# A nanobody against a DUF3846 domain protein from Roseburia

The target, a DUF3846 domain-containing protein from Roseburia (possibly one domain of it): MKIIKVSTDLKIEECDFLKMNYQEQLKIVNNLIGNGCSSYEIVYPVRLYTELGMSNNPDIEPNKSVCMLVDEEGLSKGIDINIVGSYLYRTDLHGNPIAGNVVFAGLTRRDGVLQISALQDDIEKELMLKLTYLIISFNWLLNP

The starting nanobody: EVQLVESGGGLVQAGGSLRLSCVASGIVDNLHQMAWYRQPPGNERDWVATIKGPFTYYADSVKGRFTVSRDNAKNTLYLQMNSLEPEDTATYYCWDPDRRIWGQGTLVTVSS

Co-folded model of the target and the binder:
């Protein structure tokens, strides 16, 4: 059961995300984000929905859910832009860019409350392929 | 040690233009990514623009009016500010997120 981290320097890492209580999940996610992250926010990778058929709605499409977990204060802290996260978020259409390391996770609802989860196995595999492609492409553009 | 020094600030009338420069001095391999922040009087520092490789990003309040650019041969970051408004009045800082260093700032005052 996995989640995926993409760093601002375009490194990709699979991480174990075992069943655990909320405080343990918070610690794991904040540690993966790093840079003194004390609070994360959920942001939605719109390109994954429109291009790969993934979902932000675990009530309708629970097996296709994916979100991004980011430092909610990344830009105000002066942290690096994550070009992969910003591209998937569609910052070209709206909002501020994503700053800092990005953690990709699934979504679930328990007792009416939206919570993060591990990625479904087929979603994790498809996401790894897409992210690897983006990282190669963006590394080429950053280091021509 | 790397130091960042901003210049180009000053007093300008609304609708006018200014070009800010940020020169990195010292031993610098590459300015891979650089950003501009600004601090309006009595307020916190706000993000303005970032350049990272070929990619540029702008806060909504400056999009279409400001352009960030870089000359790596000169280790210099630029901010071209057009159609300036009184709300653009601030001390402008350059920021190197890799080295975690701020410049000392340059004051921009936009009068009505």
């Amino acid at each position: 059961m996995k989640i995926i981290k993409v760093s601002t320097d375009l490194k990709i890492e699979e991480c174990d995300f075992l069943k655990m209580n909320y405080q343990e999940q918070l610690k794991i996610v904040n540690n993966l984000i790093g840079n003194g992250c004390s609070s994360y926010e959920i942001v939605y990778p719109v390109r994954l929905y429109t291009e790969l058929g993934m979902s932000n709605n675990p009530d309708i499409e629970p097996n296709k859910s994916v979100c991004m977990l980011v430092d909610e204060e990344g830009l105000s802290k002066g942290i690096d832009i994550n070009i992969v996260g910003s591209y998937l978020y569609r910052t070209d259409l709206h909002g501020n860019p994503i700053a800092g390391n990005v953690v990709f996770a699934g979504l679930t609802r328990r007792d009416g409350v939206l919570q993060i989860s591990a990625l479904q196995d087929d979603i994790e595999k498809e996401l790894m392929l897409k992210l690897t492609y983006l990282i190669i492409s963006f590394n080429w553009l950053l280091n021509p | 040690e790397v130091q960042l020094v901003e210049s180009g600030g000053g007093l300008v009338q609304a609708g006018g233009s200014l070009r800010l420069s940020c020169v990195a001095s010292g031993i610098v391999d590459n300015l891979h990514q650089m950003a501009w922040y600004r601090q309006p009087p009595g307020n916190e520092r706000d993000w303005v623009a970032t350049i990272k490789g070929p990619f540029t990003y702008y806060a909504d309040s400056v999009k279409g009016r400001f352009t960030v650019s870089r000359d790596n041969a000169k280790n210099t970051l630029y901010l071209q500010m057009n159609s300036l408004e009184p709300e653009d009045t601030a001390t402008y800082y350059c920021w190197d997120p890799d080295r975690r260093i701020w410049g000392q700032g340059t004051l921009v005052t936009v009068s009505s």

The target site combines a largely hydrophobic helical surface (Leu75, Ile83, Thr91, Phe138, Leu141, Leu142) with loops carrying Thr8, Gly78, Asp80, Ile81 and Pro97. The binder's CDR2 lies across the nonpolar side chains, while its Gln33 and Trp95 meet the loop running from target Gly78 to Ile81. From the binder's framework, Tyr37 hydrogen-bonds to the backbone of target Leu75, and Trp47 rests against Leu75 and Pro97.

All structures and binding effects here are computed, not measured. Numbering is sequential along each chain, and each mutant is made from, and compared with, the best design so far.

## The binder residues near target Ile81 and Ile83

The verdict on K52Y/D98R/R100L is improved predicted binding, and all three mutations are carried forward. Binder Lys52 hydrogen-bonds to the backbone of target Thr8 and Ile81; Tyr52 gives up those bonds, keeps the packing on Ile83 and reaches Leu142. D98R removes a negative charge near target Asp80, although neither Arg98 nor Leu100 makes a steady contact. Binder Gln33 shifts its hydrogen bond from target Asp80 to the Ile81 backbone, and binder His32 leaves Leu142. Both nonpolar packing and relief of repulsion may contribute, but this mutant cannot separate them.

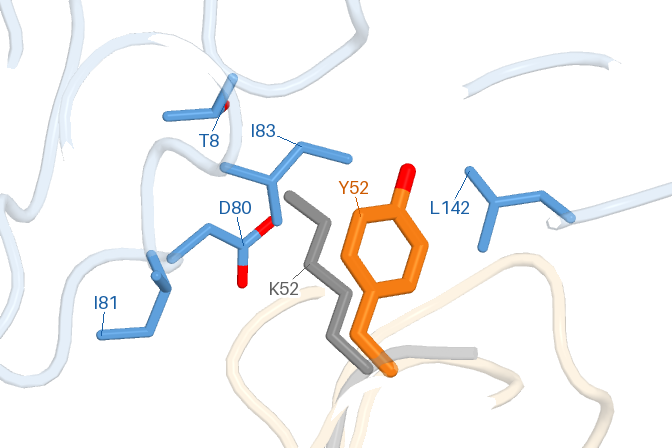
K52Y beside target Thr8, Asp80, Ile81, Ile83 and Leu142, with the old side chain gray, the new one orange and target residues blue. In every panel, a dashed line is a polar contact in that particular model; only those that persist from model to model count as bonds in the text.

Binding after T50Y is predicted to be much weaker, so the binder keeps Thr50. The threonine touches target Ile81, and the tyrosine adds packing on Leu75 and a hydrogen bond to the Ile79 backbone. Binder Arg98 even gains a salt bridge to target Asp80, while binder Tyr57 loses Ile83. The added contacts do not explain the loss; perhaps the ring is too bulky and disturbs its neighbors.

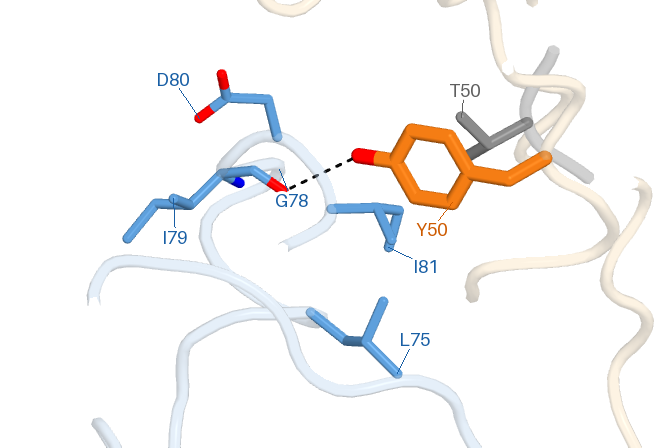
T50Y with target Leu75, Ile79, Asp80 and Ile81.

Y52K seems to hurt predicted binding badly, and Tyr52 stays. With lysine in place of the ring that lies on target Ile83 and Leu142, the binder has no reliable placement. This reversion shows that the tyrosine matters in the present design. The starting nanobody does dock with Lys52, so the effect apparently depends on the accompanying CDR3 mutations.

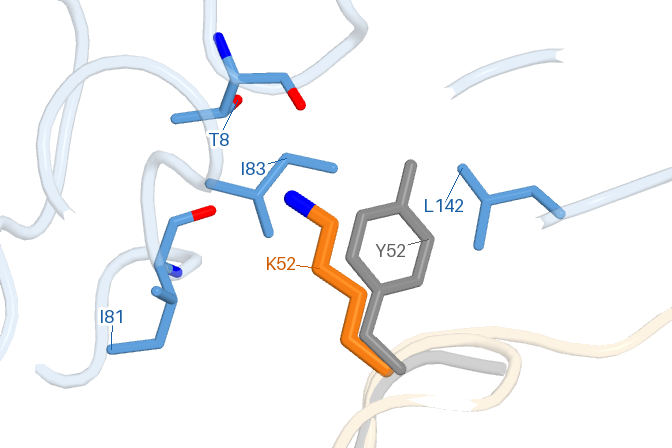
Y52K laid onto the earlier design's pose, with target Thr8, Ile81, Ile83 and Leu142.

## CDR1 and CDR2 along the nonpolar surface

For L31N/Q33W/P54M, the verdict is sharply reduced predicted binding, and the mutant is set aside. Binder Leu31 and Pro54 only graze the target near Leu142, whereas Gln33 packs against target Asp80 and Ile81 and bonds to the latter's backbone. Replacing that amide with a bulky indole is a plausible cause, but the mutant has no dependable pose and no mutation is isolated.

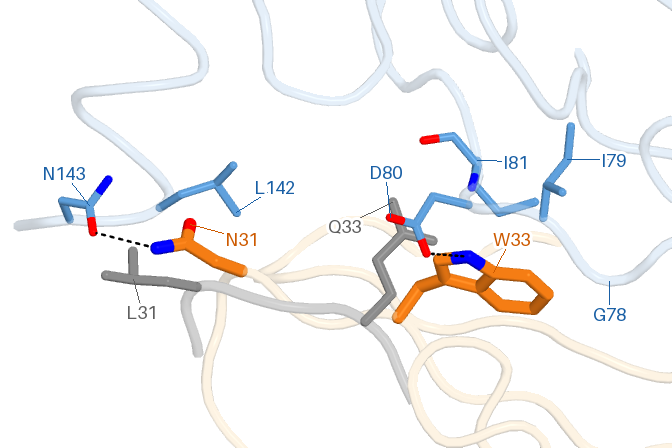
Q33W and L31N with target Asp80, Ile81, Leu142 and Asn143.

Binding after Y57L is expected to be weaker, and the tyrosine is retained. Binder Tyr57 spans target Ile81, Ile83, Thr91 and Pro97, while leucine reaches only Pro97. Hydrophobicity alone appears insufficient where a broad, flat ring can bridge the patch.

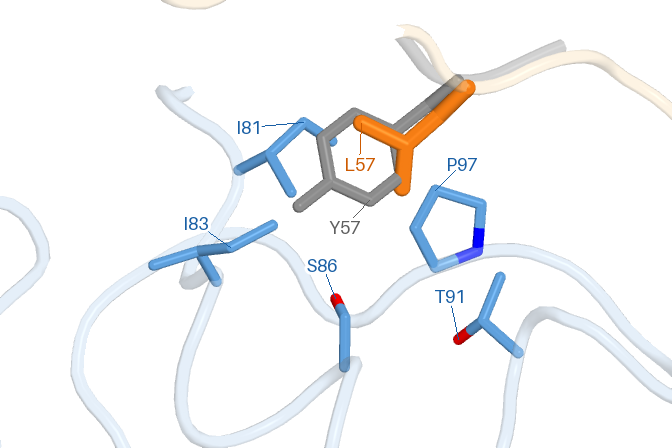
Y57L with target Ile81, Ile83, Thr91 and Pro97.

L31F/Y52N/P54D looks very damaging to predicted binding and is dropped. No trustworthy complex emerges. Asn52 removes the binder's ring from target Ile83 and Leu142, and Asp54 brings a charge toward Leu141 and Leu142. Either could be costly on a nonpolar surface, and the part played by binder Phe31 is unknown.

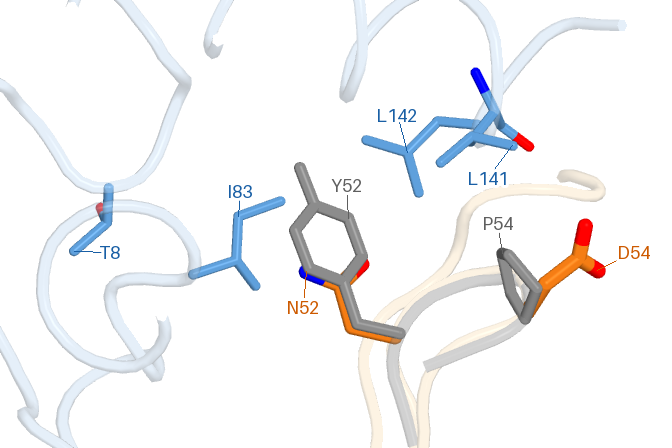
Y52N and P54D laid onto the earlier design's pose, with target Ile83, Leu141 and Leu142.

The verdict on Y52W/G53S/F55Y is greatly reduced predicted binding, and none of the three is kept. Each enlarges a binder residue next to target Leu142, and Tyr55 adds a hydroxyl to a ring that sits among Ile83, Phe138, Leu141 and Leu142. Crowding or a buried polar group could be responsible, but the pose is too uncertain to tell.

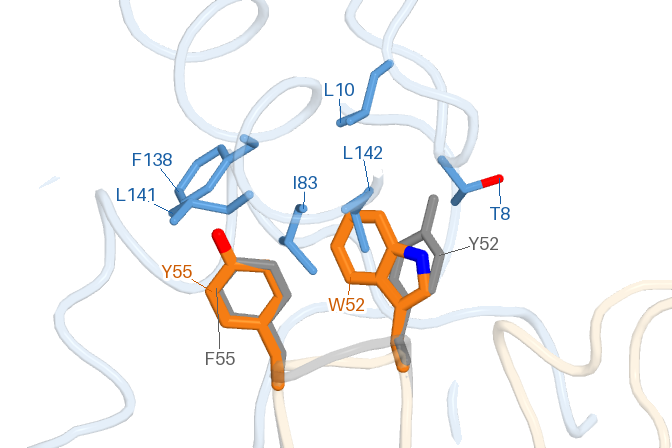
Y52W and F55Y laid onto the earlier design's pose, with target Ile83, Phe138, Leu141 and Leu142.

Modelled binding after Y57S is far weaker, so Tyr57 remains. Like leucine, serine holds on only to target Pro97. Here the disturbance also spreads: binder Tyr52 trades target Leu142 for Ile81, and binder Phe55 loses Leu141 and Leu142. A large side chain at position 57 may therefore help seat the whole loop.

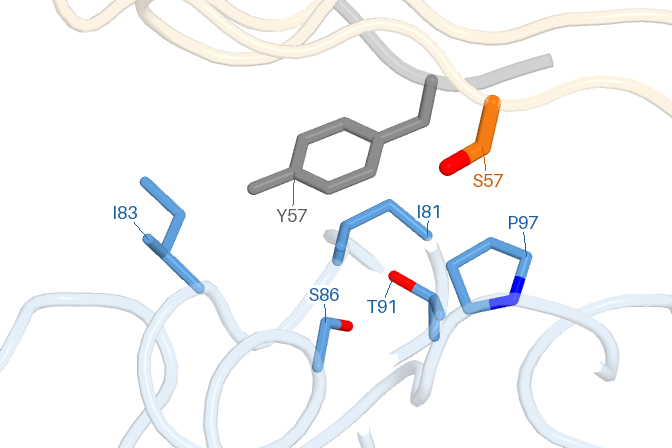
Y57S with target Ile81, Ile83, Thr91 and Pro97.

## CDR3 and the loop around target Asp80

P97K, in the binder's CDR3, seems to hurt predicted binding and is not adopted. The proline rests on target Asp80; the lysine keeps that contact and adds a salt bridge to it, plus a hydrogen bond to the backbone of target Thr8. However, the pose shifts, and binder Gln33 leaves Asp80 and Ile81 for Leu142. The new charge pair probably fails to repay the loss of the earlier fit.

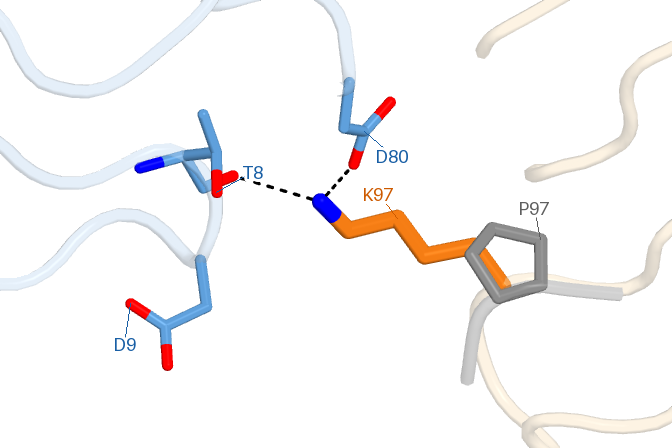
P97K with target Thr8, Asp9 and Asp80, the old binder laid onto the new pose.

For Y52M/P54A/W95G, the computed verdict is severely reduced binding, and the mutant is discarded. It has no credible docking position. Gly95 removes the binder's packing and hydrogen bond at target Gly78, while Met52 replaces the ring on target Ile83 and Leu142 with a flexible chain. Ala54 may also loosen CDR2, so the cause cannot be assigned.

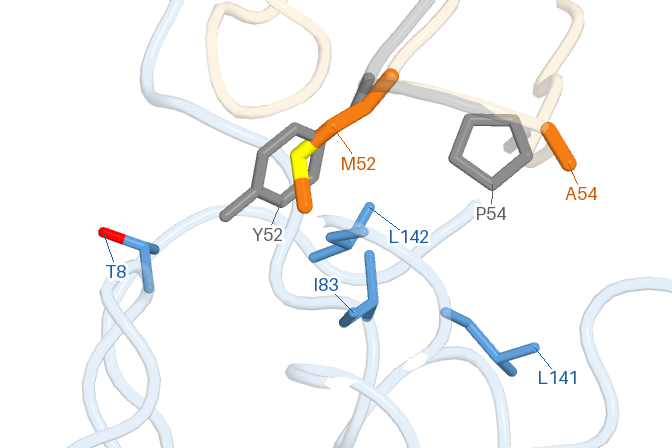
Y52M and P54A with target Thr8, Ile83, Leu141 and Leu142.

## The tip and flank of CDR2

Binding after F55T is predicted to be much weaker, and Phe55 stays. This single mutation leaves the binder without a well-defined pose. Threonine is small and partly polar, and presumably cannot fill the space among target Ile83, Phe138, Leu141 and Leu142. That points to the phenylalanine as a hydrophobic anchor.

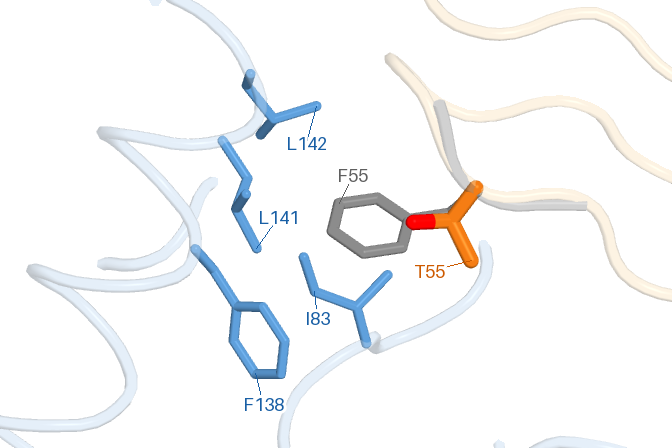
F55T laid onto the earlier design's pose, with target Ile83, Phe138, Leu141 and Leu142.

L31V/F55K/Y57D appears to harm predicted binding greatly and is left behind. Charged side chains replace the binder rings that cover the target from Ile81 to Leu142, and no reliable complex forms in the model. Burying charges without partners is costly, which fits the single mutants in suggesting that both positions favor nonpolar rings.

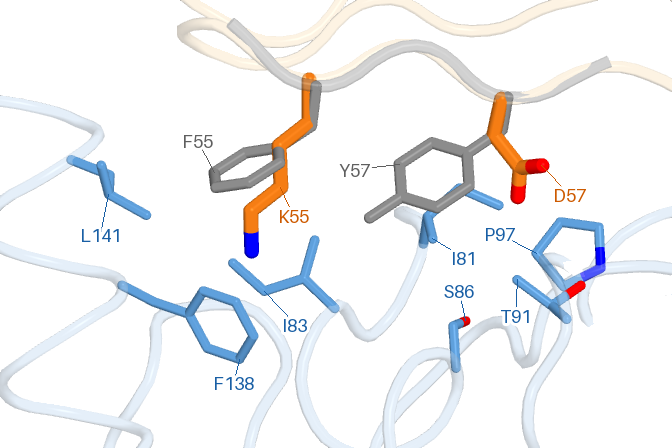
Y57D and F55K laid onto the earlier design's pose, with target Ile81, Ile83, Pro97, Phe138 and Leu141.

The verdict on G53A is reduced predicted binding, so the binder keeps Gly53. Glycine and alanine alike only brush target Leu142, leaving the result unexplained by contacts. The turn may need a backbone conformation that glycine adopts more easily.

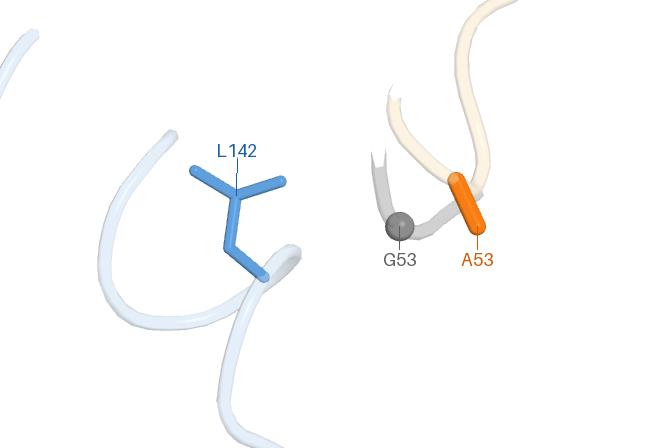
G53A beside target Leu142.

Binding after Y57W is predicted to be stronger, and this mutant becomes the best design so far. Binder Trp57 keeps target Ile81, Ile83 and Pro97 but loses Thr91, and binder Tyr52 comes off Ile83. No new partner accounts for the gain. The broader indole may simply cover the nonpolar patch better, consistent with the losses for leucine and serine.

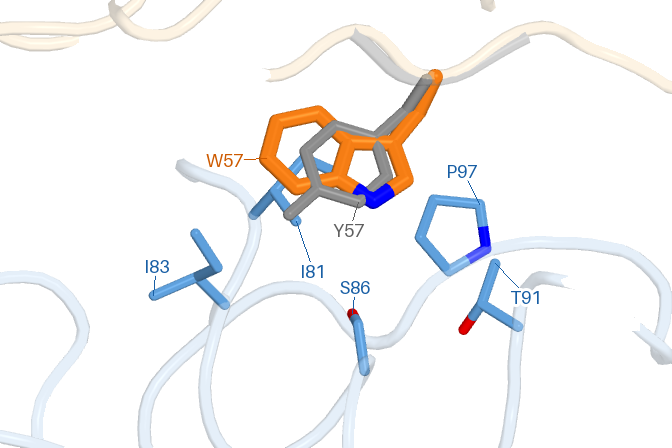
Y57W with target Ile81, Ile83, Thr91 and Pro97.

## The rim and the aromatic contacts

L31K seems to help predicted binding and is carried forward. At the rim of the interface, the binder's leucine and lysine both make only glancing contact with target Asn143, so the contacts offer no explanation. A charged side chain may better suit a position that is probably exposed to water.

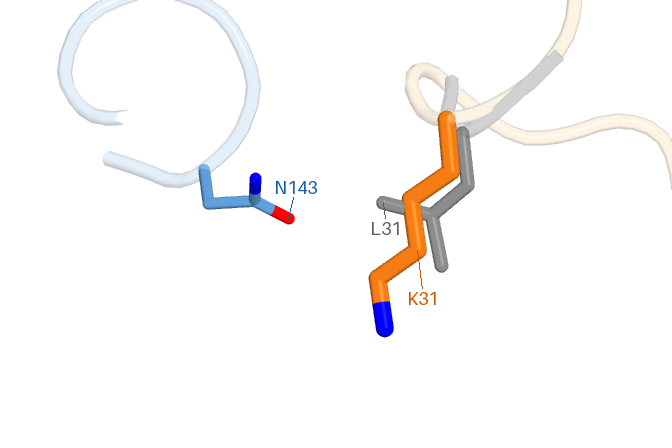
L31K beside target Asn143.

The verdict on Y52F/W57Y/L100R is essentially unchanged predicted binding, and the best design so far stands. Binder Phe52 keeps target Leu142 and regains Ile83, Tyr57 regains target Thr91, and binder Arg100 just skims target Asn35. The hydroxyl at position 52 appears dispensable in this combination, although gains and losses among the mutations could cancel.

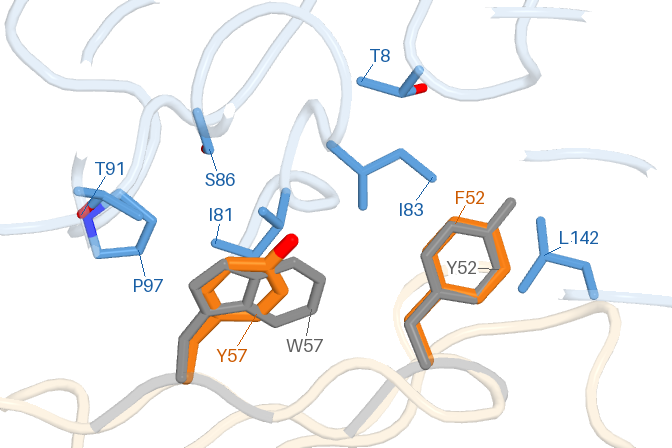
W57Y and Y52F with target Ile81, Ile83, Thr91, Pro97 and Leu142.

Binding after W95F is expected to be far weaker, so Trp95 is retained. Phenylalanine still lies against target Gly78 but loses the hydrogen bond to its backbone, and binder Pro97 loses touch with target Asp80. The indole NH, which phenylalanine lacks, probably helps hold CDR3 in place.

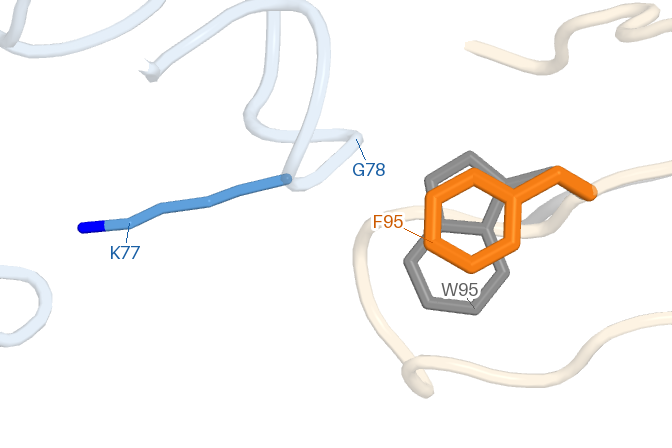
W95F with target Lys77 and Gly78.

## What this target wants from a binder

The best design overall carries L31K/K52Y/Y57W/D98R/R100L. It has a confidently modelled interface and is predicted to bind far better than the starting nanobody.

Its sequence: EVQLVESGGGLVQAGGSLRLSCVASGIVDNKHQMAWYRQPPGNERDWVATIYGPFTWYADSVKGRFTVSRDNAKNTLYLQMNSLEPEDTATYYCWDPRRLIWGQGTLVTVSS

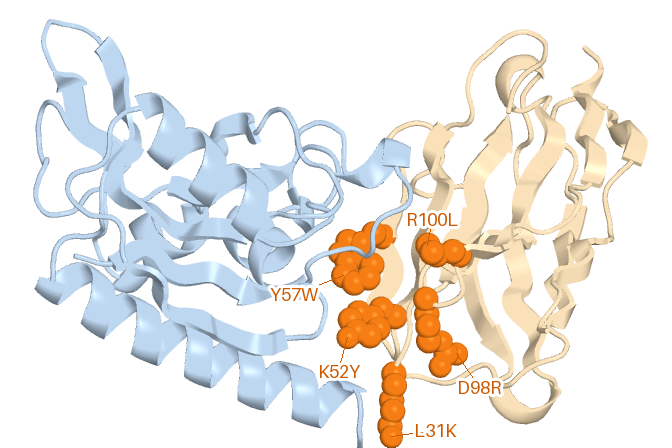
The final complex, with the target pale blue, the binder pale orange and the side chains that differ from the start shown as orange spheres.

The predictions favor an aromatic CDR2. Binder Phe55 sits among target Ile83, Phe138, Leu141 and Leu142. Position 57 needs a broad ring, preferably tryptophan, over target Ile81, Ile83 and Pro97, and position 52 suits tyrosine, or possibly phenylalanine, against target Leu142.

Around these rings, the predictions favor keeping hydrogen bonds to the target backbone, from binder Trp95 to Gly78 and, less directly tested, from binder Gln33 to Ile81. The framework's Tyr37 and Trp47 keep their hold on target Leu75 but are never varied. Binder Thr50, Gly53 and Pro97 each fare better than the larger replacement tried, and lysine is preferred to leucine at the rim position 31.

The predictions argue against small or charged substitutes for the CDR2 rings, added bulk at binder positions 50 and 53, and a salt bridge to target Asp80 that comes at the price of the surrounding fit.